# Side-chain preferences at the interface with a UPF0033 domain

A tryptophan stands out on a helical face of the UPF0033 domain-containing protein from Pseudoalteromonas, its broad ring lying near a nonpolar patch and a cluster of basic side chains. This face is the target of an 80-residue minibinder.

Target sequence: MSLFKTKNEEPKVIDLRGYQCPQLFVQFKWQLKSMCVGRIRFIYSDAQDISDVKRYLCGHSYHHACLNEGTFNYIEVHVTDV

Starting binder sequence: SRLRALKALMVNFMRQLPGVSELQIRILQAVMQDDDPHDMRVAAAYARSVAERQNRAHGNSPVLQRFIDRKDREIARFFQ

This is the structural model for those sequences.
């Protein structure tokens, strides 16, 4: 049984709230680059400037979506091995 | 290359600071991994923030502050 199969239904969740630039982007990229195949969710607040995060994801062709759940926002990124 | 020199300058700067961990070095290197020019600017800002934190943790040394300011100027020249 692979670890990937045991985590397919649950994304890894990274809370970025409380960081500002440059730490916000640094933590984002560190976690993204440490991820193997799977889904990762980055939680952020309306007060944070995530334009560098979006620029990076778009510029490097990552599949991602910006979603809302109640009182918080997140970006879900799909990391693939292809 | 100029890019390799910049990366080495930032890594060596971080290693010369008191209290910097190998994890912080690995994080810096990950930010610089894909040579994105904007991310190189972010890496420089990160290195500066770590340096300022370590100087505060070590008594706000004027000698260390002059070293930090000199290295920050050296790094900034790569973005001219």
């Amino acid at each position: 049984m692979s670890l990937f199969k045991t985590k397919n239904e649950e994304p890894k969740v990274i809370d970025l709230r409380g960081y500002q630039c440059p730490q916000l982007f640094v933590q984002f990229k560190w976690q993204l680059k440490s991820m193997c195949v799977g889904r990762i969710r980055f939680i952020y607040s309306d007060a944070q400037d995530i334009s560098d995060v979006k620029r990076y994801l778009c510029g490097h062709s990552y599949h991602h979506a910006c979603l809302n759940e109640g009182t918080f926002n997140y970006i879900e990124v799909h990391v693939t091995d292809v | 290359s100029r890019l390799r020199a910049l990366k080495a300058l930032m890594v060596n700067f971080m290693r010369q600071l008191p209290g910097v961990s190998e994890l912080q070095i690995r994080i810096l290197q990950a930010v610089m991994q894909d040579d994105d020019p904007h991310d190189m600017r972010v890496a420089a800002a990160y290195a500066r923030s770590v340096a300022e934190r370590q100087n505060r943790a070590h008594g706000n040394s004027p000698v260390l502050q002059r070293f930090i300011d000199r290295k920050d100027r050296e790094i900034a020249r790569f973005f001219q």

All structures here are predicted, and every outcome is computed from their interfaces rather than measured.

Binder helix 2 lies against target V26, K29 and W30, the following loop faces the basic cluster, and helix 3 extends from target R55 past F25 to P22 and Q23. Each trial is compared with the parent, the best design so far, and its substitutions are carried forward only if it outperforms that parent.

## Helix 3 and the acidic loop

Trial 1 makes H38Y and Y46L in helix 3, where H38 rests against target D52 and R55, and Y46 against Q23 and V26. Predicted affinity falls sharply. Y38 retains only R55, L46 meets P22 and V26, and binder L23 leaves target W30. Lost polar complementarity may contribute, but neither substitution is isolated.

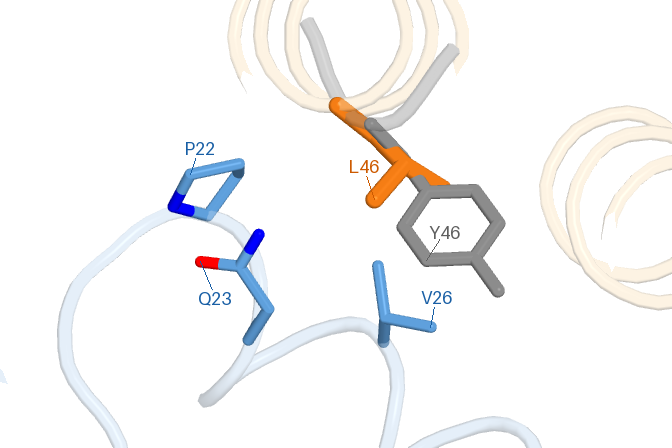
Y46L beside target P22, Q23 and V26, with the old side chain in gray, the new one in orange and target residues in blue. In every panel, a dashed line is a polar contact in that particular model; a bond that most other predictions lack is treated as absent in the text.

Trial 2 introduces D36F, replacing a loop aspartate that forms a salt bridge with target R55 and a hydrogen bond to H60. The variant is far less likely to bind, by the model, and cannot be placed reliably. A phenyl ring can make neither bond, which probably explains the loss.

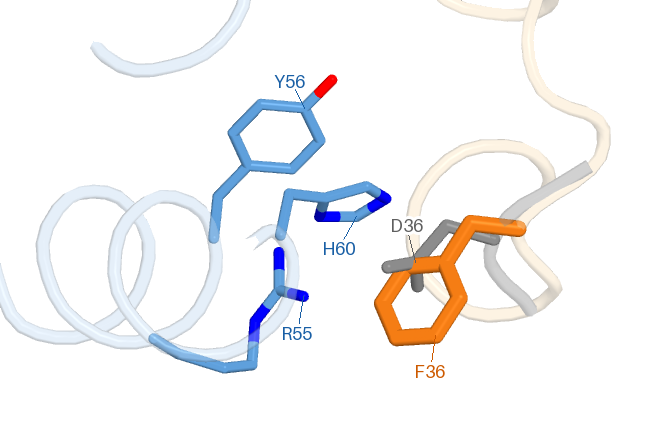
D36F with target R55, Y56 and H60.

Trial 3 pairs D34N with R53N. Loop residue D34 bridges to target K29 and K33, hydrogen-bonds to Y56 and touches H60, whereas R53 in helix 3 has no lasting target contact. The pair greatly underperforms in silico, leaving the binding geometry uncertain. Asparagine preserves aspartate's size, so the missing charge at 34 is a plausible cause, although R53N may contribute.

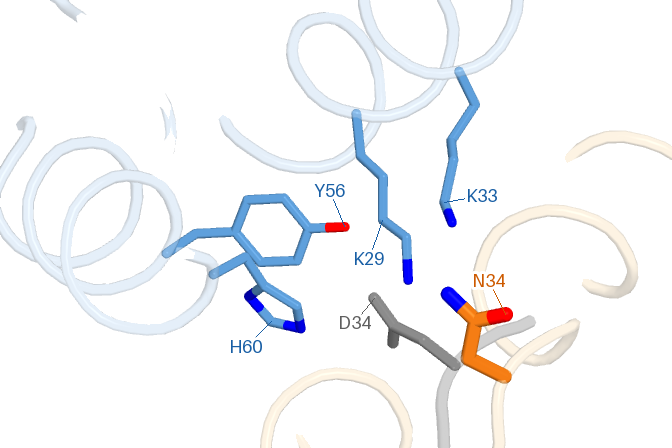
D34N with target K29, K33, Y56 and H60.

In trial 4, D34Q alters the same lysine partner, while D39M replaces a helix 3 aspartate that pairs with target K29 and R55 and lies against F25 and Y56. The combination is predicted to be very harmful. No dependable arrangement emerges, presumably because neutral side chains leave the basic cluster poorly compensated.

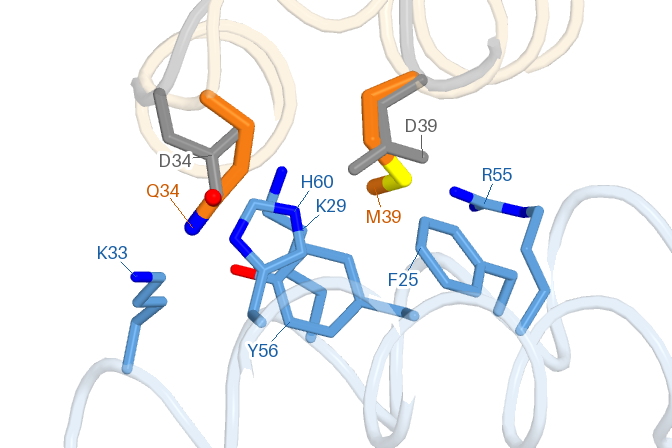
D34Q and D39M overlaid on the parent's pose, near target F25, K29, K33 and R55.

Trial 5 combines V42I and Y46S in helix 3, where V42 touches target F25 and Y46 covers Q23 and V26. Predicted affinity rises, and the variant becomes the parent. I42 keeps F25 and reaches D52, while S46 meets P22 and hydrogen-bonds to Q23; binder D34 loses its contact with H60. Fuller packing, the new hydrogen bond or both could account for the gain.

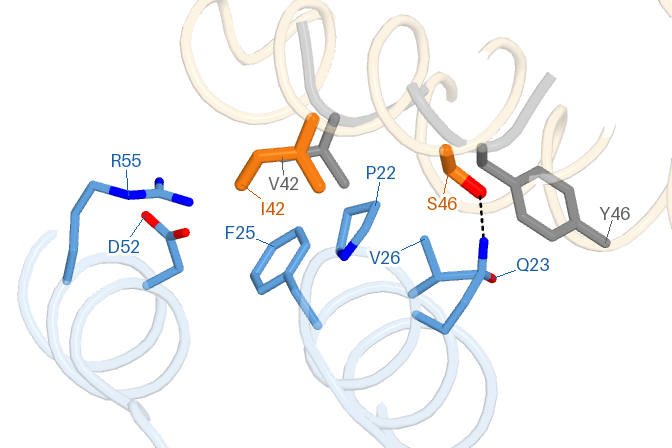
V42I and Y46S with target P22, Q23, F25 and D52.

Trial 6 applies D36P to the partner of target R55 and H60, and A76E to a helix 4 position without regular target contact. The variant underperforms in silico by a wide margin. Neither new residue engages the target consistently, and binder D39 loses Y56, although H38 gains a hydrogen bond to target D52. Proline probably costs the salt bridge and may also constrain the loop.

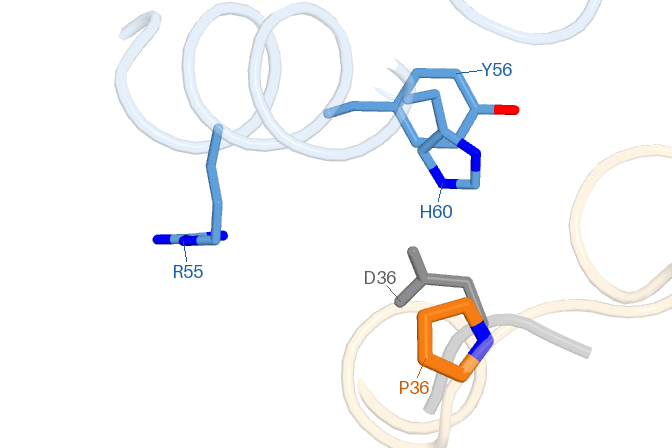
D36P with target R55, Y56 and H60.

Trial 7 makes I42V and S46N, changing the residues that meet target F25 and D52, and P22 and Q23, respectively. Predicted affinity falls steeply. V42 keeps only F25, and N46 touches P22 and V26 without bonding to Q23. A new hydrogen bond from binder H38 to target R55 apparently cannot offset these losses.

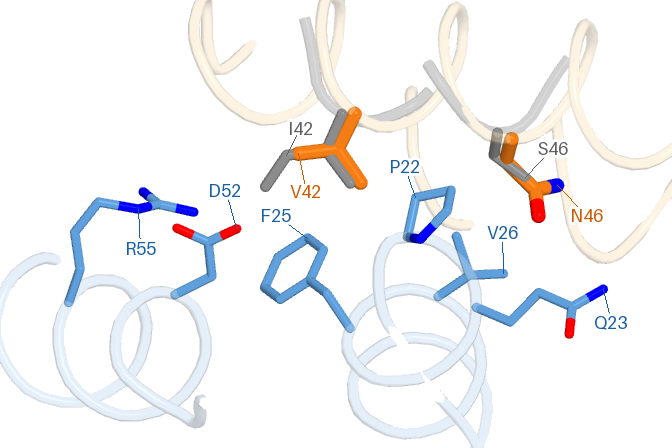
I42V and S46N with target P22, Q23, F25, V26 and D52.

Trial 8 tests D34W alone, removing an aspartate bonded to target K29 and Y56. By the model, binding becomes much less likely. The complex has no well-defined geometry, suggesting that a bulky neutral ring cannot stand in for a compact carboxylate.

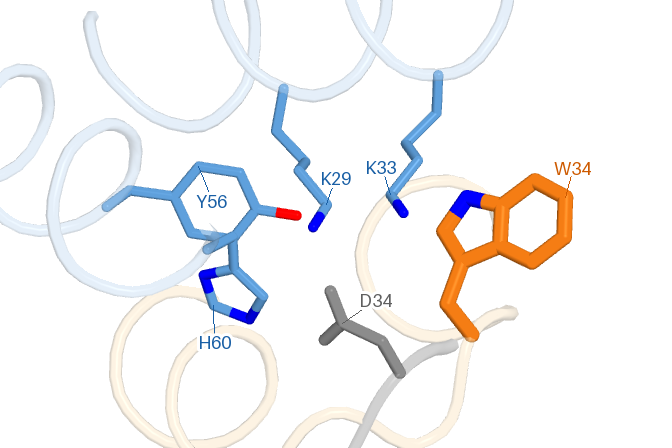
D34W with target K29, K33, Y56 and H60.

In trial 9, A45I enlarges a helix 3 residue that touches target P22. The substitution is predicted to be harmless but brings no clear gain, so the parent stays. I45 still meets only P22, and its extra bulk seems to find no further partner.

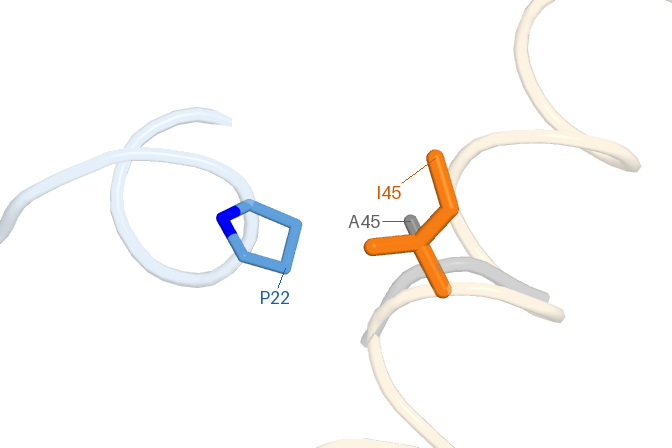
A45I beside target P22.

## Helix 2 and its neighbours

Trial 10 combines V31L and D34E. V31 in helix 2 contacts target V26 and K29, with a backbone hydrogen bond to the latter, and D34 bonds to K29 and Y56. Predicted affinity falls. L31 keeps the backbone bond but shifts to F25, E34 engages K29, K33 and Y56, and binder S46 loses P22. Since the charge survives, the longer side chains may simply fit less well.

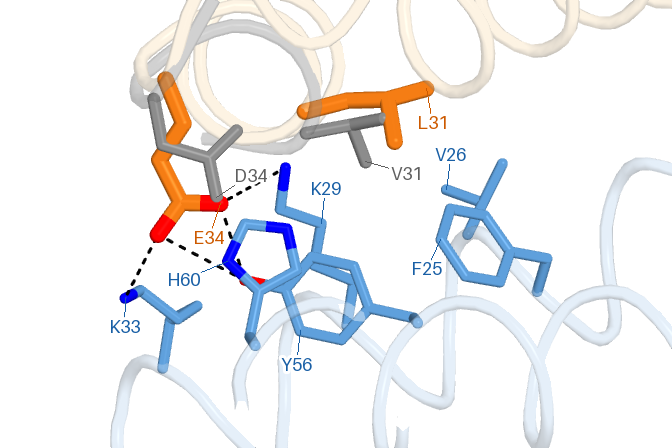
V31L and D34E with target F25, V26, K29, K33 and Y56.

Trial 11 introduces I27Q in helix 2, where isoleucine lies against target W30. The variant outperforms the parent in silico and replaces it. Binder Q27 retains W30 and hydrogen-bonds to the target's own Q27, while binder R26 gains contact with W30 and V31 with F25. Glutamine probably suits this position because its methylenes can cover the ring while its amide reaches a polar partner.

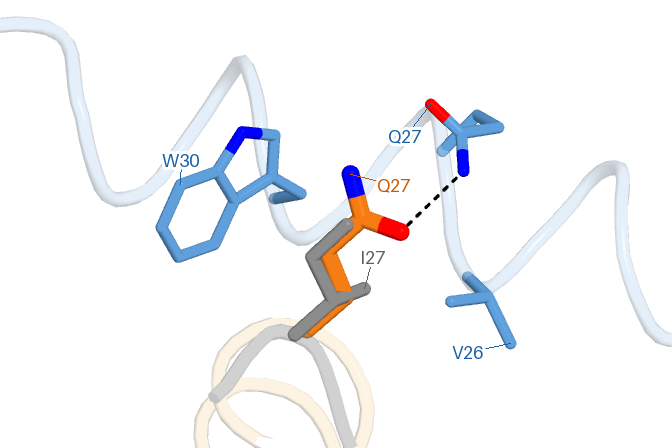
I27Q with target V26, Q27 and W30.

Trial 12 makes D36E and S46Y, where D36 bonds to target R55 and H60, and S46 meets P22 and Q23. Predicted affinity is essentially unchanged, and the parent is retained. E36 keeps H60 but loses the salt bridge, while Y46 spreads over P22, Q23 and V26 without serine's hydrogen bond. Contacts also shift elsewhere, so gains and losses may cancel.

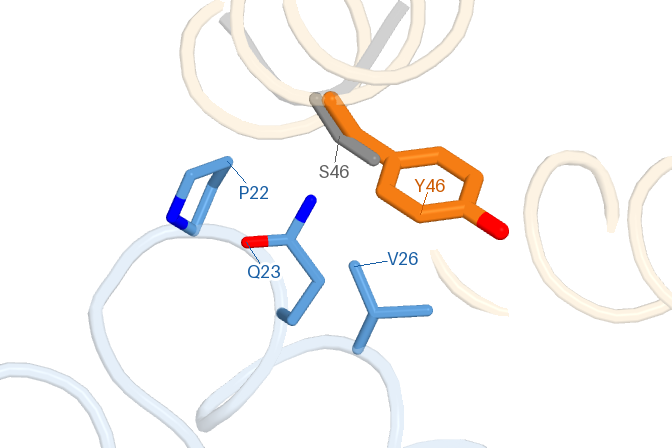
S46Y with target P22, Q23 and V26.

Trial 13 pairs V31Y with D34L. V31 now rests on target F25 and V26, and D34 bonds to K29, K33 and Y56. The variant is far less likely to bind, by the model, and its placement is unresolved. Crowding at 31 and lost charge at 34 are both plausible causes.

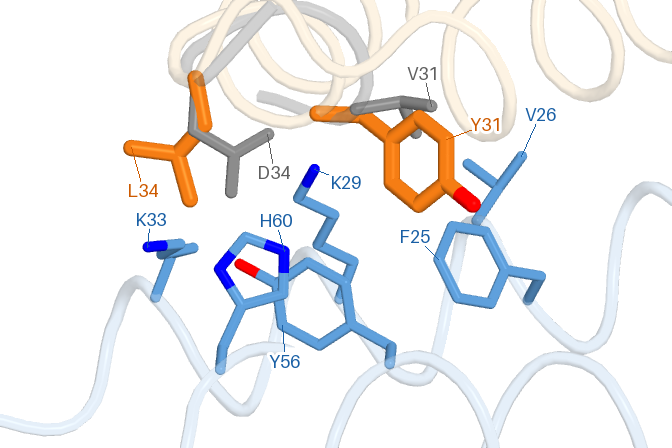
V31Y and D34L overlaid on the parent's pose, near target F25, V26, K29, K33 and Y56.

Trial 14 changes only the valine against target F25 and V26, through V31W. This is predicted to be severely harmful. No reliable complex is obtained even with the loop aspartates intact, which suggests too little room for an indole ring.

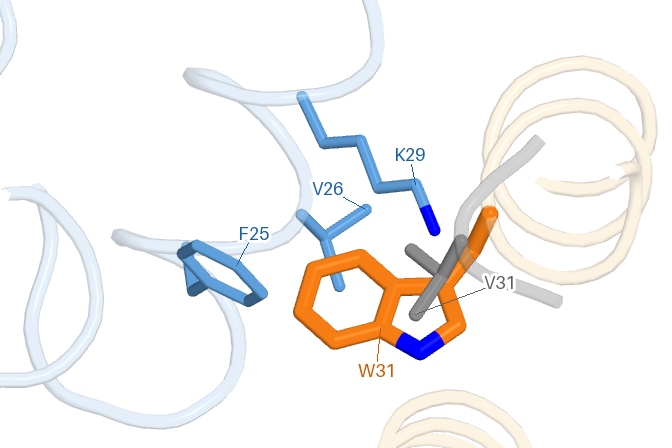
V31W with target F25, V26 and K29.

## The flanks and the charged centre

In trial 15, A30Q and A45M lengthen the alanines touching target W30 and P22, respectively. The variant performs about as well as the parent in silico and is not kept. Both contacts persist, and Q30 also reaches target K33, which loses its salt bridge to binder D34. These positions appear to accommodate longer side chains without net benefit.

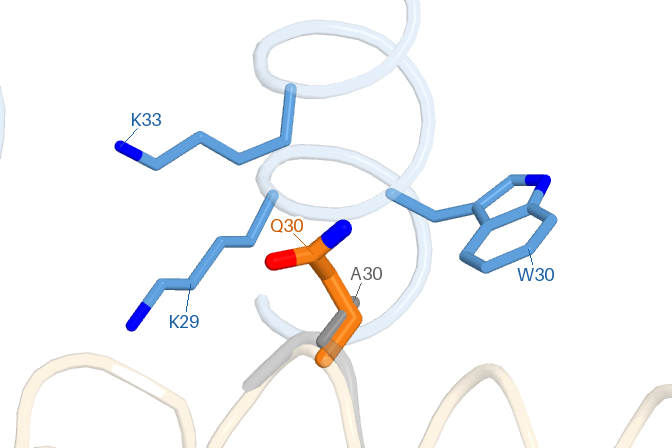
A30Q with target K29, W30 and K33.

Trial 16 makes Q27T and D36N, altering the binder's partners for target Q27 and W30, and for R55 and H60. Predicted affinity falls markedly. T27 keeps W30 but loses the hydrogen bond, and N36 only grazes R55 and H60. Binder V31, D34 and D39 also shed contacts, though H38 gains a bond to target D52. Shorter reach and lost charge may together loosen the interface.

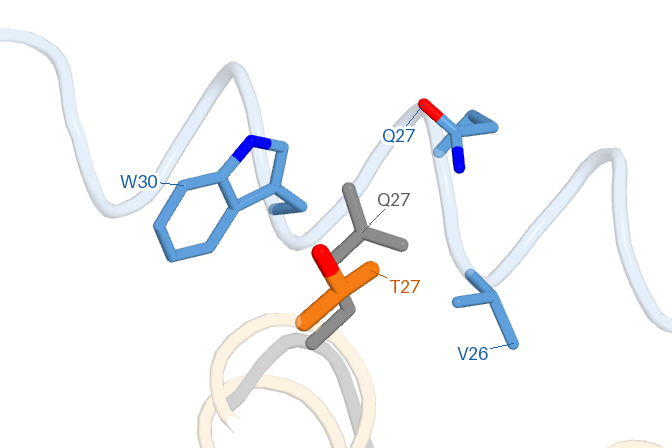
Q27T with target V26, Q27 and W30.

Trial 17 combines V31D, at the contact with target F25 and V26, and D34W, at the contact with K29, K33 and Y56. The variant heavily underperforms in silico and has no trustworthy pose. D34W was damaging alone in an earlier parent and may suffice, although a carboxylate beside nonpolar residues could add a penalty.

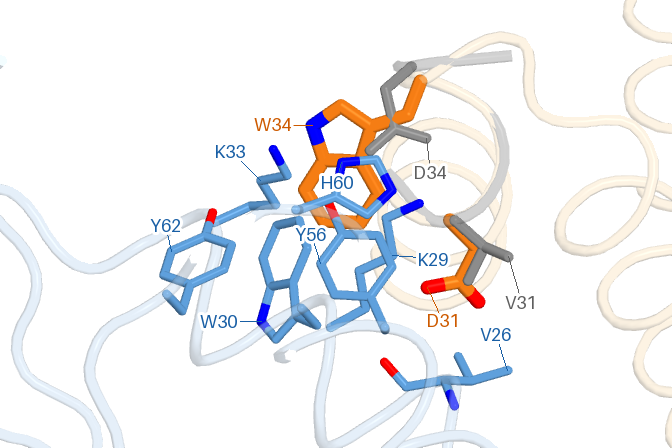
V31D and D34W overlaid on the parent's pose, near target V26, K29, W30, K33 and Y56.

Trial 18 introduces D34N and D39G, replacing aspartates that between them pair with target K29, K33 and R55. The pair is predicted to be highly harmful, and the binder's position becomes uncertain. Lost charge is again the likely reason, and glycine may also destabilize helix 3.

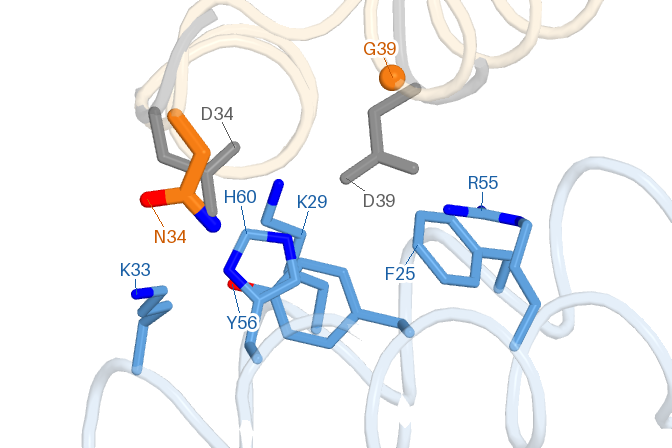
D34N and D39G overlaid on the parent's pose, near target F25, K29, K33, R55 and Y56.

## The interface as a whole

The best design comes from trial 11 and carries I27Q, V42I and Y46S. It far outperforms the starting binder in silico, and its interface is predicted with confidence.

Final binder sequence: SRLRALKALMVNFMRQLPGVSELQIRQLQAVMQDDDPHDMRIAAASARSVAERQNRAHGNSPVLQRFIDRKDREIARFFQ

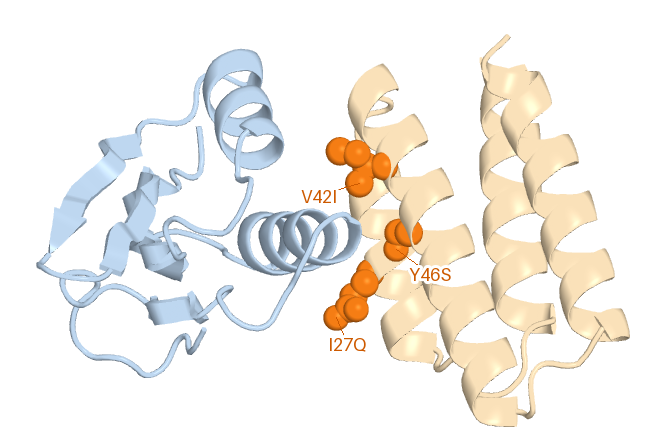
The final complex, with the target in pale blue, the binder in pale orange and side chains that differ from the start as orange spheres.

The predictions favor an acidic centre, with binder D34, D36 and D39 facing target K29, K33 and R55. Every variant that neutralizes one of these fares much worse, although D39 is only ever changed alongside D34. Glutamate appears tolerable at 36 and more doubtful at 34, each judged from a paired substitution.

Around this centre, the predictions favor glutamine at binder position 27, to cover target W30 and bond to Q27, and a compact valine at 31 against F25 and V26. On helix 3 they favor isoleucine at 42 together with serine at 46, though tyrosine at 46 is comparable when accompanied by D36E. Alanine suffices at 30 and 45. The changes to avoid are loss of the central negative charges, a large aromatic residue at 31 and, less certainly, leucine or asparagine at 46.